The starting design is a nanobody (VHH) directed at an FDX-ACB domain-containing protein from Alistipes.

Target: MYLCFICQSEWTMYGVRDRLSAVLRRLKVKYISEPFYPASCRKFSVPKSEPSEYGVEFHIRIDPDDPRRSEVRQAAQHIADAAEEVIRLDIRM

Starting design: QVQLQESGGGLVQAGGSLRLSCAASGTLDRVKRMGWYRQAPGKERELVAGIYRSGRTEYADSVKGRFTISRDNAKNTVYLQMNSLKPEDTAVYYCAVLKLTLSSDPGPGTYWGQGTQVTVSS

In silico complex, binder last:
């Protein structure tokens, strides 16, 4: 399971990373998370300032028929809805 | 998916005032911010003012203290009150709605109005 938040601030990006990580640890689901700058255009469009978009991707080890899969998806949607500076949520099964 | 209708632009003398309106319709779930951008000839489009779902507002430094953004939730309408207008405020003003995009509903993220011209003469 792949999951990605795109955020408008670094602070929001670290916040949603920590919130989803807490959910995954509580559910005992194995994962890795990695901050990134979505597309190089953010760095090019703001050449001497911080980019306006910040990403965090999750690679989540969960079987397709595991009932925890739906709970992870719902938690991610809730986190993205609640955080004002999250502008995109991608989920791939 | 989202339709935006701006109104209230026009020609005004420096020091004058205008009020822009933007009515939003269509699918308005997952809206993060409504606001106004502007673009002068030969310049990049810039954020002028935004209002978030919580009511938090933000402004470009060049308009702080002169422009006020407000919202009528019942009408899905955002307003920009522009006071103490300067010739430098001359631009096309665009209403914008920022929505959360999902992989299941990928839309463009930001929906734009057609723009309304504001011209401030000296």
């Amino acid at each position: 399971m792949y999951l990605c938040f795109i955020c408008q601030s670094e602070w929001t990006m670290y916040g949603v990373r920590d919130r989803l990580s807490a959910v995954l640890r509580r559910l005992k689901v194995k994962y890795i998370s990695e901050p990134f700058y979505p597309a190089s255009c953010r760095k090019f469009s703001v050449p001497k300032s911080e980019p306006s978009e910040y990403g965090v991707e999750f690679h989540i080890r969960i079987d397709p028929d595991d009932p925890r899969r739906s709970e992870v998806r719902q938690a991610a949607q809730h986190i993205a809805d609640a955080a004002e500076e999250v502008i995109r949520l991608d989920i791939r099964m | 998916q989202v339709q935006l209708q701006e109104s209230g632009g026009g020609l005004v003398q420096a020091g004058g005032s205008l009020r822009l309106s933007c009515a939003a319709s269509g699918t308005l779930d997952r809206v993060k911010r409504m606001g106004w951008y502007r673009q002068a000839p030969g310049k990049e489009r810039e954020l002028v003012a935004g209002i978030y779902r919580s009511g938090r507002t933000e402004y470009a430094d060049s308009v702080k203290g002169r422009f006020t953004i407000s919202r009528d939730n019942a009408k899905n309408t955002v307003y920009l009150q522009m006071n103490s207008l300067k010739p430098e405020d001359t631009a096309v003003y665009y209403c914008a709605v920022l929505k959360l995009t999902l992989s299941s509903d990928p839309g463009p993220g930001t929906y734009w109005g057609q723009g309304t011209q504001v011209t401030v003469s000296s």

Residues are numbered sequentially along each chain, not by an antibody scheme. The binder sits where a target helix runs through a short loop into a strand. Its CDR3 follows the strand: Thr101 and Ser103 pair backbone to backbone with it, while Leu100 and Leu102 supply nonpolar contact. Binder Lys32 in CDR1 and Arg53 in CDR2 hydrogen-bond to the backbone at the helix end. Also from CDR2, Tyr52, Ser54 and Arg56 meet the target's acidic loop at Glu84 and Glu85.

All structures here are computed, and every binding outcome is a prediction drawn from them, not a measurement. Each round makes a swap in the incumbent, the best design so far.

## Round 1: Arg30Gly

Binder Arg30, in CDR1, only grazes target Asp81. The Arg30Gly variant is predicted to bind about as tightly as the incumbent, which stays. Glycine makes no lasting contact, while binder Tyr37 and Trp112 now touch target Ser49, and binder Ser103 hydrogen-bonds to target Asp90. Either the arginine contributes little here or these gains offset its loss.

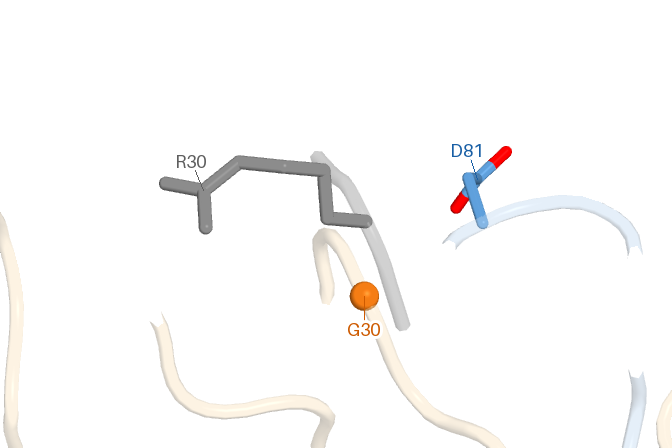
Arg30Gly beside target Asp81, with the old side chain gray, the new one orange and target residues blue. Only one of the repeated predictions is pictured each time, with dashes for its possible hydrogen bonds; the text counts only contacts that most of the models share.

## Round 2: Leu98Phe

In the binder's CDR3, Leu98 lightly brushes target Gln8 and Ile87. The model estimates that Leu98Phe greatly diminishes binding, and the swap is dropped. The variant has no reliable placement on the target. Perhaps the larger, rigid ring does not fit, though such faint contacts leave the cause open.

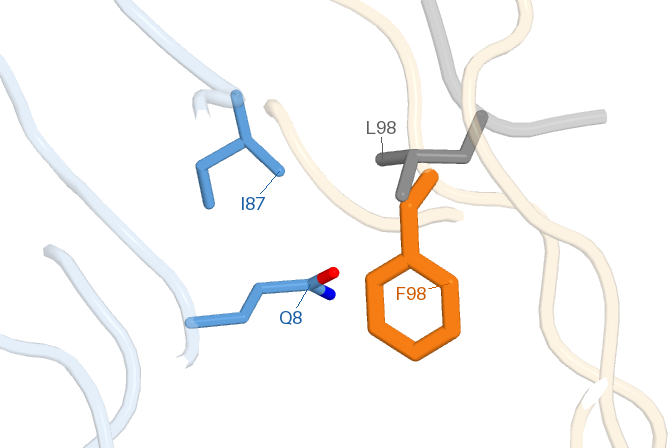
Leu98Phe with target Gln8 and Ile87.

## Round 3: Lys32Met

Binder Lys32 hydrogen-bonds to the backbone of target Ala80, Asp81 and Ala83. With Lys32Met, the binder is expected to underperform the incumbent by a wide margin. No dependable pose emerges. Backbone carbonyls exposed at a helix end welcome a positive hydrogen-bond donor, so the likely problem is that methionine offers similar length without the ammonium group.

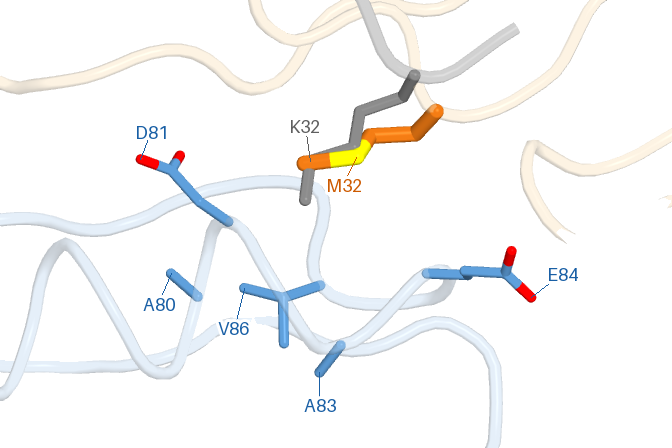
Lys32Met with target Ala80, Asp81, Ala83, Glu84 and Val86.

## Round 4: Thr101Arg

Binder Thr101 pairs its backbone with target Ile87 and Leu89 and makes a further hydrogen bond to the Ile87 backbone. The Thr101Arg variant is computed to bind about as tightly as the incumbent and is not kept. The pairing survives, the extra bond goes, and the arginine lies against target Arg88. Added packing may be cancelled by repulsion between like charges.

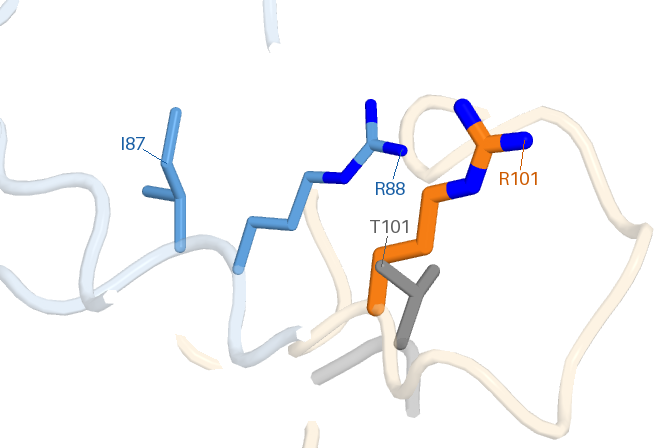
Thr101Arg with target Ile87 and Arg88.

## Round 5: Tyr52Thr

Binder Tyr52 rests against Glu84 in the target loop. The model estimates that Tyr52Thr weakens binding, so the incumbent stands. The variant's pose is uncertain, leaving no new contacts to read. Threonine is plausibly too short to cover the loop as the ring does.

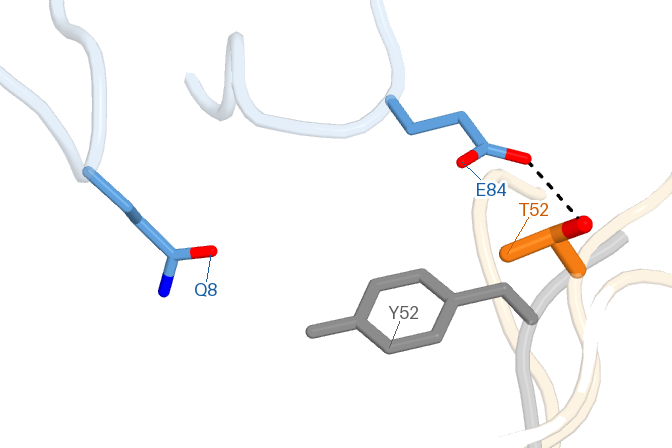
Tyr52Thr with target Gln8 and Glu84.

## Round 6: Lys32Val

This swap returns to binder Lys32 and its hydrogen bonds at the target's helix end. With Lys32Val, the binder is predicted to fall far below the incumbent. It cannot be placed with confidence. Short, branched valine has neither the reach nor the donor group, which probably explains the loss.

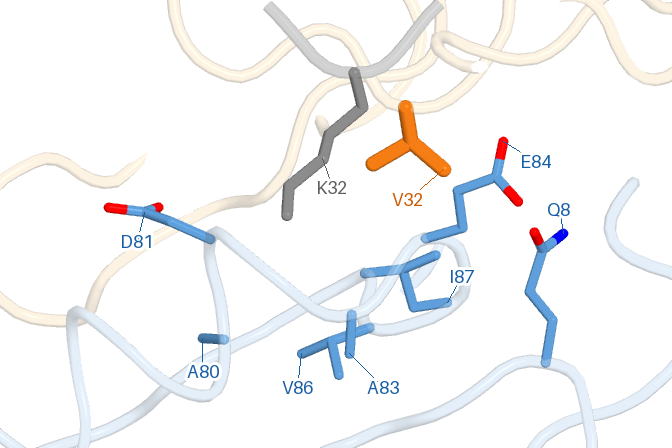
Lys32Val with target residues including Ala80, Asp81, Ala83 and Val86.

## Round 7: Lys32Trp

A large aromatic now replaces the same binder lysine opposite target Ala80, Asp81 and Ala83. The Lys32Trp variant is predicted to bind far less tightly than the incumbent. Again no trustworthy pose results. Flexible, small and bulky replacements all fare alike, suggesting that the charged tip is what matters.

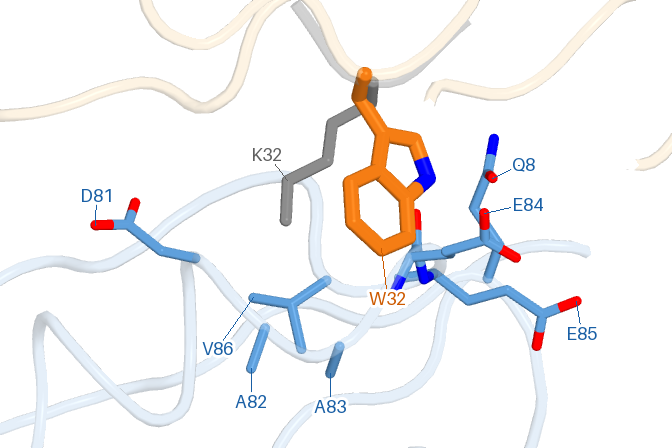
Lys32Trp laid onto the earlier design's pose, with target Gln8 and Asp81 through Val86.

## Round 8: Ser103Trp

Binder Ser103 pairs with the backbone of target Leu89 and hydrogen-bonds to that of Ile91. The model estimates that Ser103Trp sharply reduces binding, and serine stays. The bound arrangement is unresolved. Tryptophan removes the hydroxyl and may be too bulky to let CDR3 lie close to the strand.

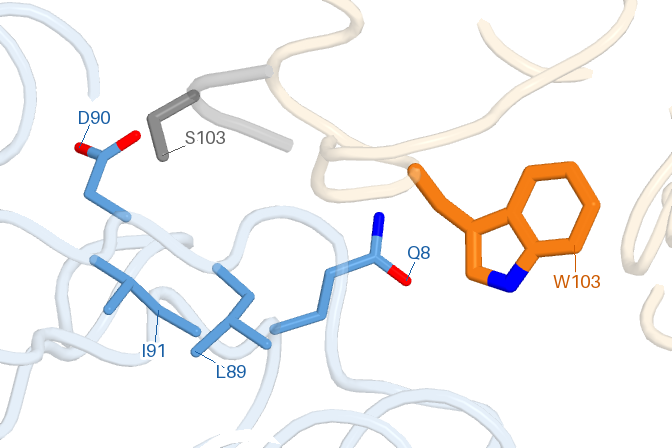
Ser103Trp laid onto the earlier design's pose, with target Gln8, Leu89, Asp90 and Ile91.

## Round 9: Leu100Thr

Binder Leu100 nestles between the target's helix and strand, touching Ala80, Asp81, Val86, Ile87 and Arg88. With Leu100Thr, the binder is expected to trail the incumbent badly. The model finds no convincing pose. A smaller, more polar side chain probably leaves this largely nonpolar site underfilled.

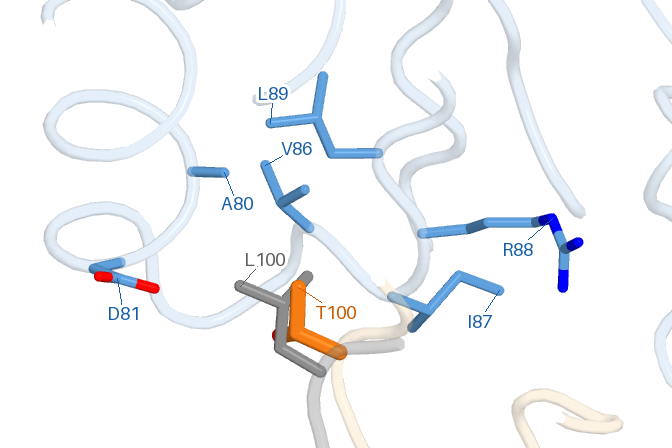
Leu100Thr with target Ala80, Asp81 and Val86 through Leu89.

## Round 10: Leu100Arg

The same binder leucine, between target Ala80 and Val86, gives way to a long, charged residue. The Leu100Arg variant is computed to bind much less tightly than the incumbent. Its placement is also unreliable. Although target Asp81 is nearby, burying a bulky charge in a space suited to leucine is likely costly.

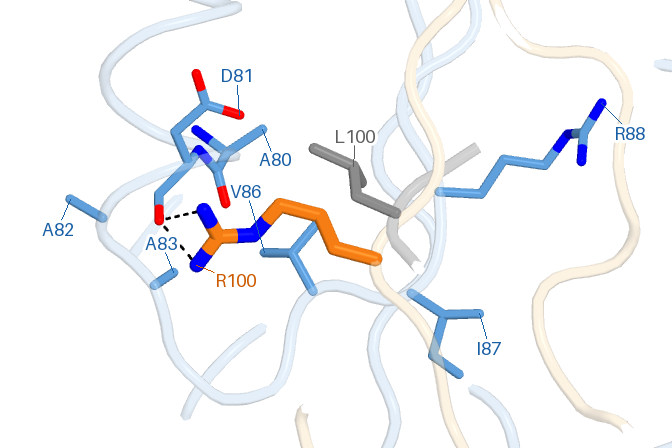
Leu100Arg with target Ala80 through Ala83 and Val86 through Arg88.

## Round 11: Leu102Met

Binder Leu102, in CDR3, leans on target Leu89. The model estimates that Leu102Met boosts binding, and this variant becomes the incumbent. Methionine keeps the Leu89 contact, and binder Tyr37 and Trp112 gain contact with target Ser49. A flexible, unbranched chain may let the binder settle better. The Ser49 contacts also appear in round 1 without benefit, however, so they are not a full explanation.

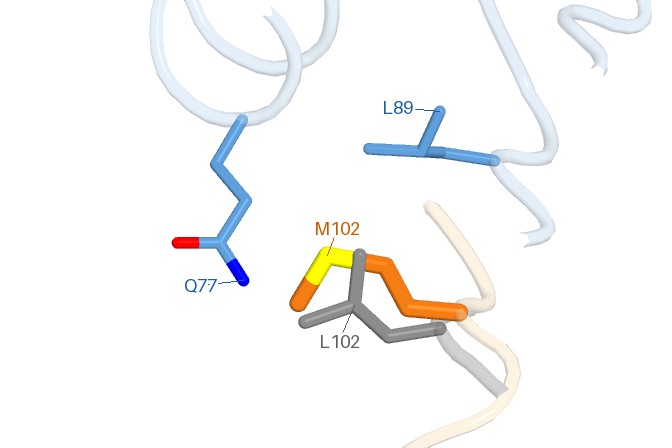
Leu102Met with target Gln77 and Leu89.

## Round 12: Arg33Lys

In the new incumbent, Arg33 of CDR1 forms a salt bridge with target Glu50. With Arg33Lys, the binder is predicted to underperform the incumbent, so arginine stays. Lysine preserves the bridge, but binder Tyr37 leaves target Ser49, binder Leu98 leaves target Glu50, and binder Thr101 loses its extra bond to target Ile87. Arginine's reach and shape may help position the surrounding interface.

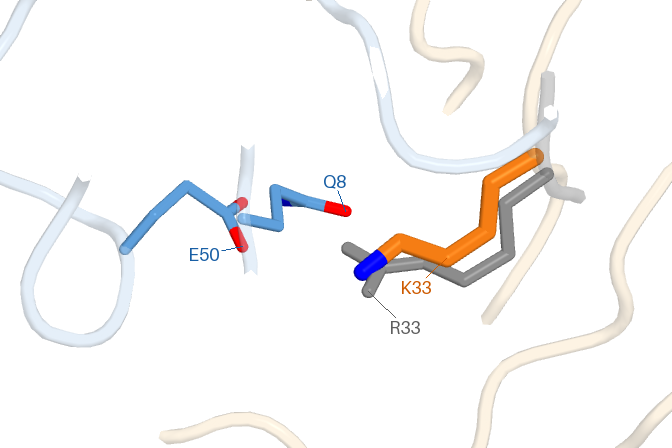
Arg33Lys with target Gln8 and Glu50.

## Round 13: Thr101Asp

Binder Thr101 still hydrogen-bonds along the target strand at Ile87 and Leu89. The Thr101Asp variant is predicted to bind about as tightly as the incumbent and is set aside. Aspartate keeps the backbone pairing, loses the extra Ile87 bond, and lies against target Arg88 in a salt bridge. The cost of stripping water from the charges may consume what the bridge earns.

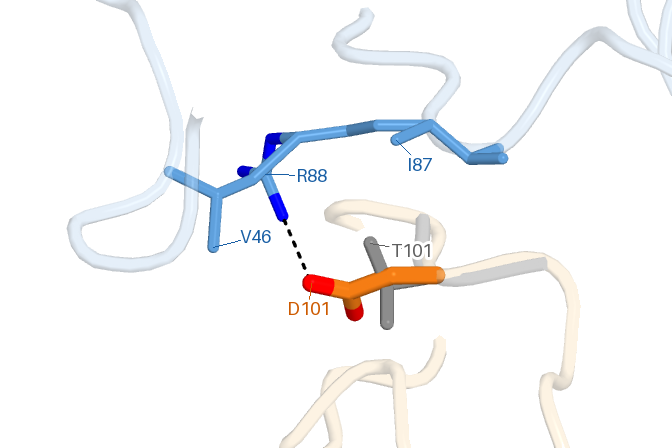
Thr101Asp with target Val46, Ile87 and Arg88.

## Round 14: Thr101Ile

The same binder threonine, paired with target Ile87 and Leu89, now becomes nonpolar. The model estimates that Thr101Ile strengthens binding, and it joins Leu102Met in the incumbent. Isoleucine retains the pairing and presses against target Pro47 and Arg88, while binder Met102 reaches target Gln77. Its branched shape favors strands, and uncharged packing seems to repay the lost hydroxyl better than either charge does.

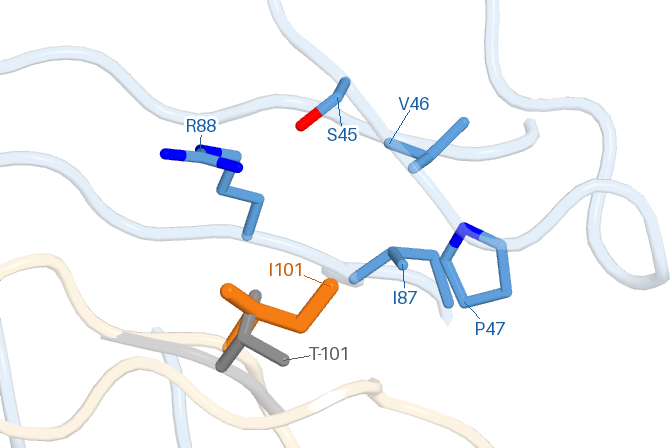
Thr101Ile with target Ser45, Val46, Pro47, Ile87 and Arg88.

## Round 15: Leu100Ile

Binder Leu100 now touches target Ala80, Val86, Ile87 and Arg88. With Leu100Ile, the binder is expected to fall short of the incumbent, and leucine remains. The isomer touches the same residues, but binder Lys32 loses a hydrogen bond that the incumbent makes to the backbone of target Val86. Branching closer to the main chain may disturb the fit shared by these binder positions.

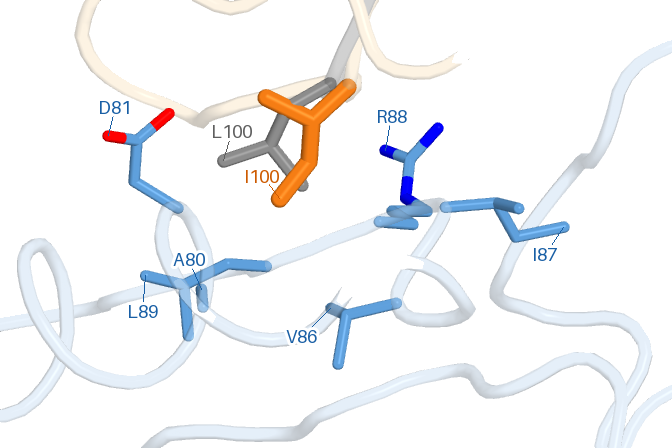
Leu100Ile with target Ala80, Asp81 and Val86 through Leu89.

## Round 16: Gly109Arg

Binder Gly109, late in CDR3, makes only glancing contact with target Pro47. The Gly109Arg variant is computed to bind far less tightly than the incumbent. Arginine forms a salt bridge with target Glu53, but binder Arg33 loses its bridge to target Glu50, and binder Tyr37 loses both Ser49 and Glu50. The added bulk probably displaces this target loop from its partners.

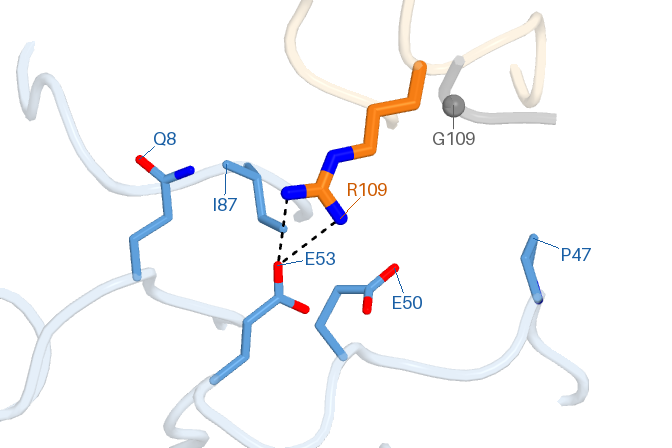
Gly109Arg with target Gln8, Pro47, Glu50, Glu53 and Ile87.

## Round 17: Tyr52Gln

Binder Tyr52 still lies against target Glu84. The model estimates that Tyr52Gln diminishes binding, and the swap is discarded. Glutamine also touches Glu84, and binder Thr110 picks up target Pro47, so the contacts do not explain the decline. The amide may simply offer less surface than the ring.

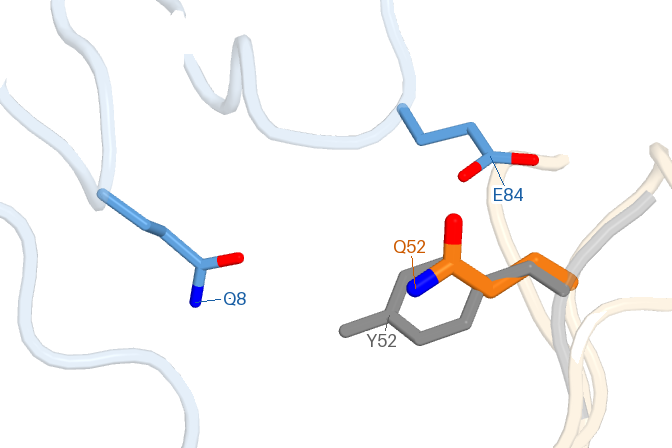
Tyr52Gln with target Gln8 and Glu84.

## Round 18: Tyr52Arg

Here the binder's ring against target Glu84 is exchanged for a positive side chain. With Tyr52Arg, the binder is predicted to outperform the incumbent, and it takes over. Arginine keeps the packing and hydrogen-bonds to target Gln8 and the Glu84 backbone. Binder Lys32 also gains contact with Glu84, while binder Glu58 comes near the like charge of target Glu85. Length, donor groups and positive charge probably suit this acidic loop together.

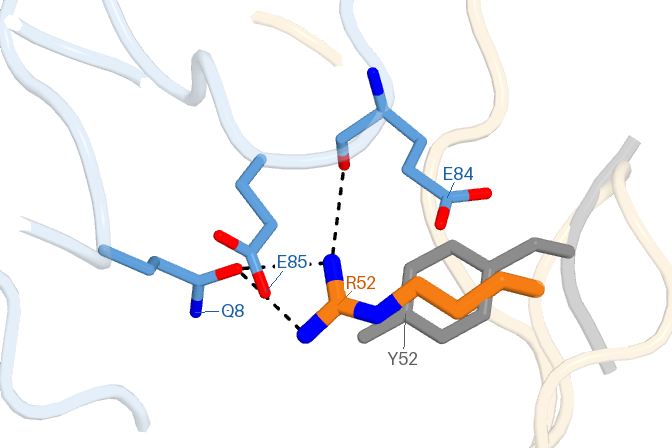
Tyr52Arg with target Gln8, Glu84 and Glu85.

## Round 19: Glu58Lys

Binder Glu58, in CDR2, sits near target Glu85, and this swap reverses its charge. The Glu58Lys variant is predicted to bind far less tightly than the incumbent and is not kept. With no credible pose, contacts cannot tell us why. One possibility is that the glutamate balances an arginine-rich CDR2, which another positive charge unsettles.

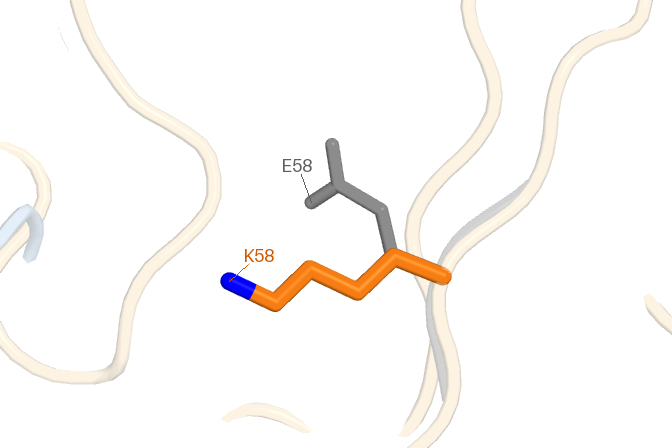
Glu58Lys laid onto the earlier design's pose, with no target residue close enough to be drawn.

## The resulting design

The best design overall is that of round 18, carrying Tyr52Arg, Thr101Ile and Leu102Met. It is predicted to bind far better than the start, and its interface is modelled with confidence.

Final design: QVQLQESGGGLVQAGGSLRLSCAASGTLDRVKRMGWYRQAPGKERELVAGIRRSGRTEYADSVKGRFTISRDNAKNTVYLQMNSLKPEDTAVYYCAVLKLIMSSDPGPGTYWGQGTQVTVSS

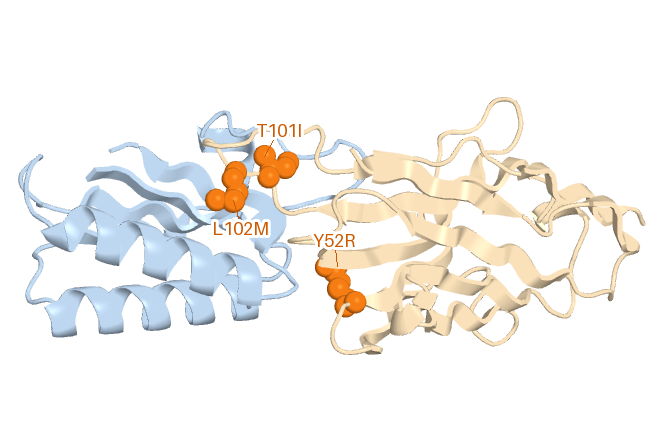
The whole final complex, with the target pale blue, the binder pale orange and the side chains that differ from the start as orange spheres.

## What this target wants

The predictions favor a binder that pairs CDR3 with the target strand from Ile87 to Ile91 and grips the adjoining helix end. On the binder, that means lysine at 32 for the backbone carbonyls, leucine at 100 between helix and strand, and a small serine at 103. Nonpolar side chains refine the fit: in the final model, binder Ile101 rests on target Arg88 and binder Met102 on target Gln77.

Around this core, the predictions favor arginines facing the acidic loops, with binder Arg52 at target Glu84 and Gln8, and binder Arg33 at target Glu50. Binder Arg56 bridges to target Glu84 and Glu85, though no swap tests it.

They disfavor uncharged replacements at binder position 32, even a change of branching at 100, threonine or glutamine at 52, and bulky residues at 98, 103 or 109. Charge matching alone is a poor guide to predicted binding: a new salt bridge brings no gain at 101 and accompanies a large loss at 109, and Glu58 is better retained than turned into lysine despite its acidic neighbor on the target.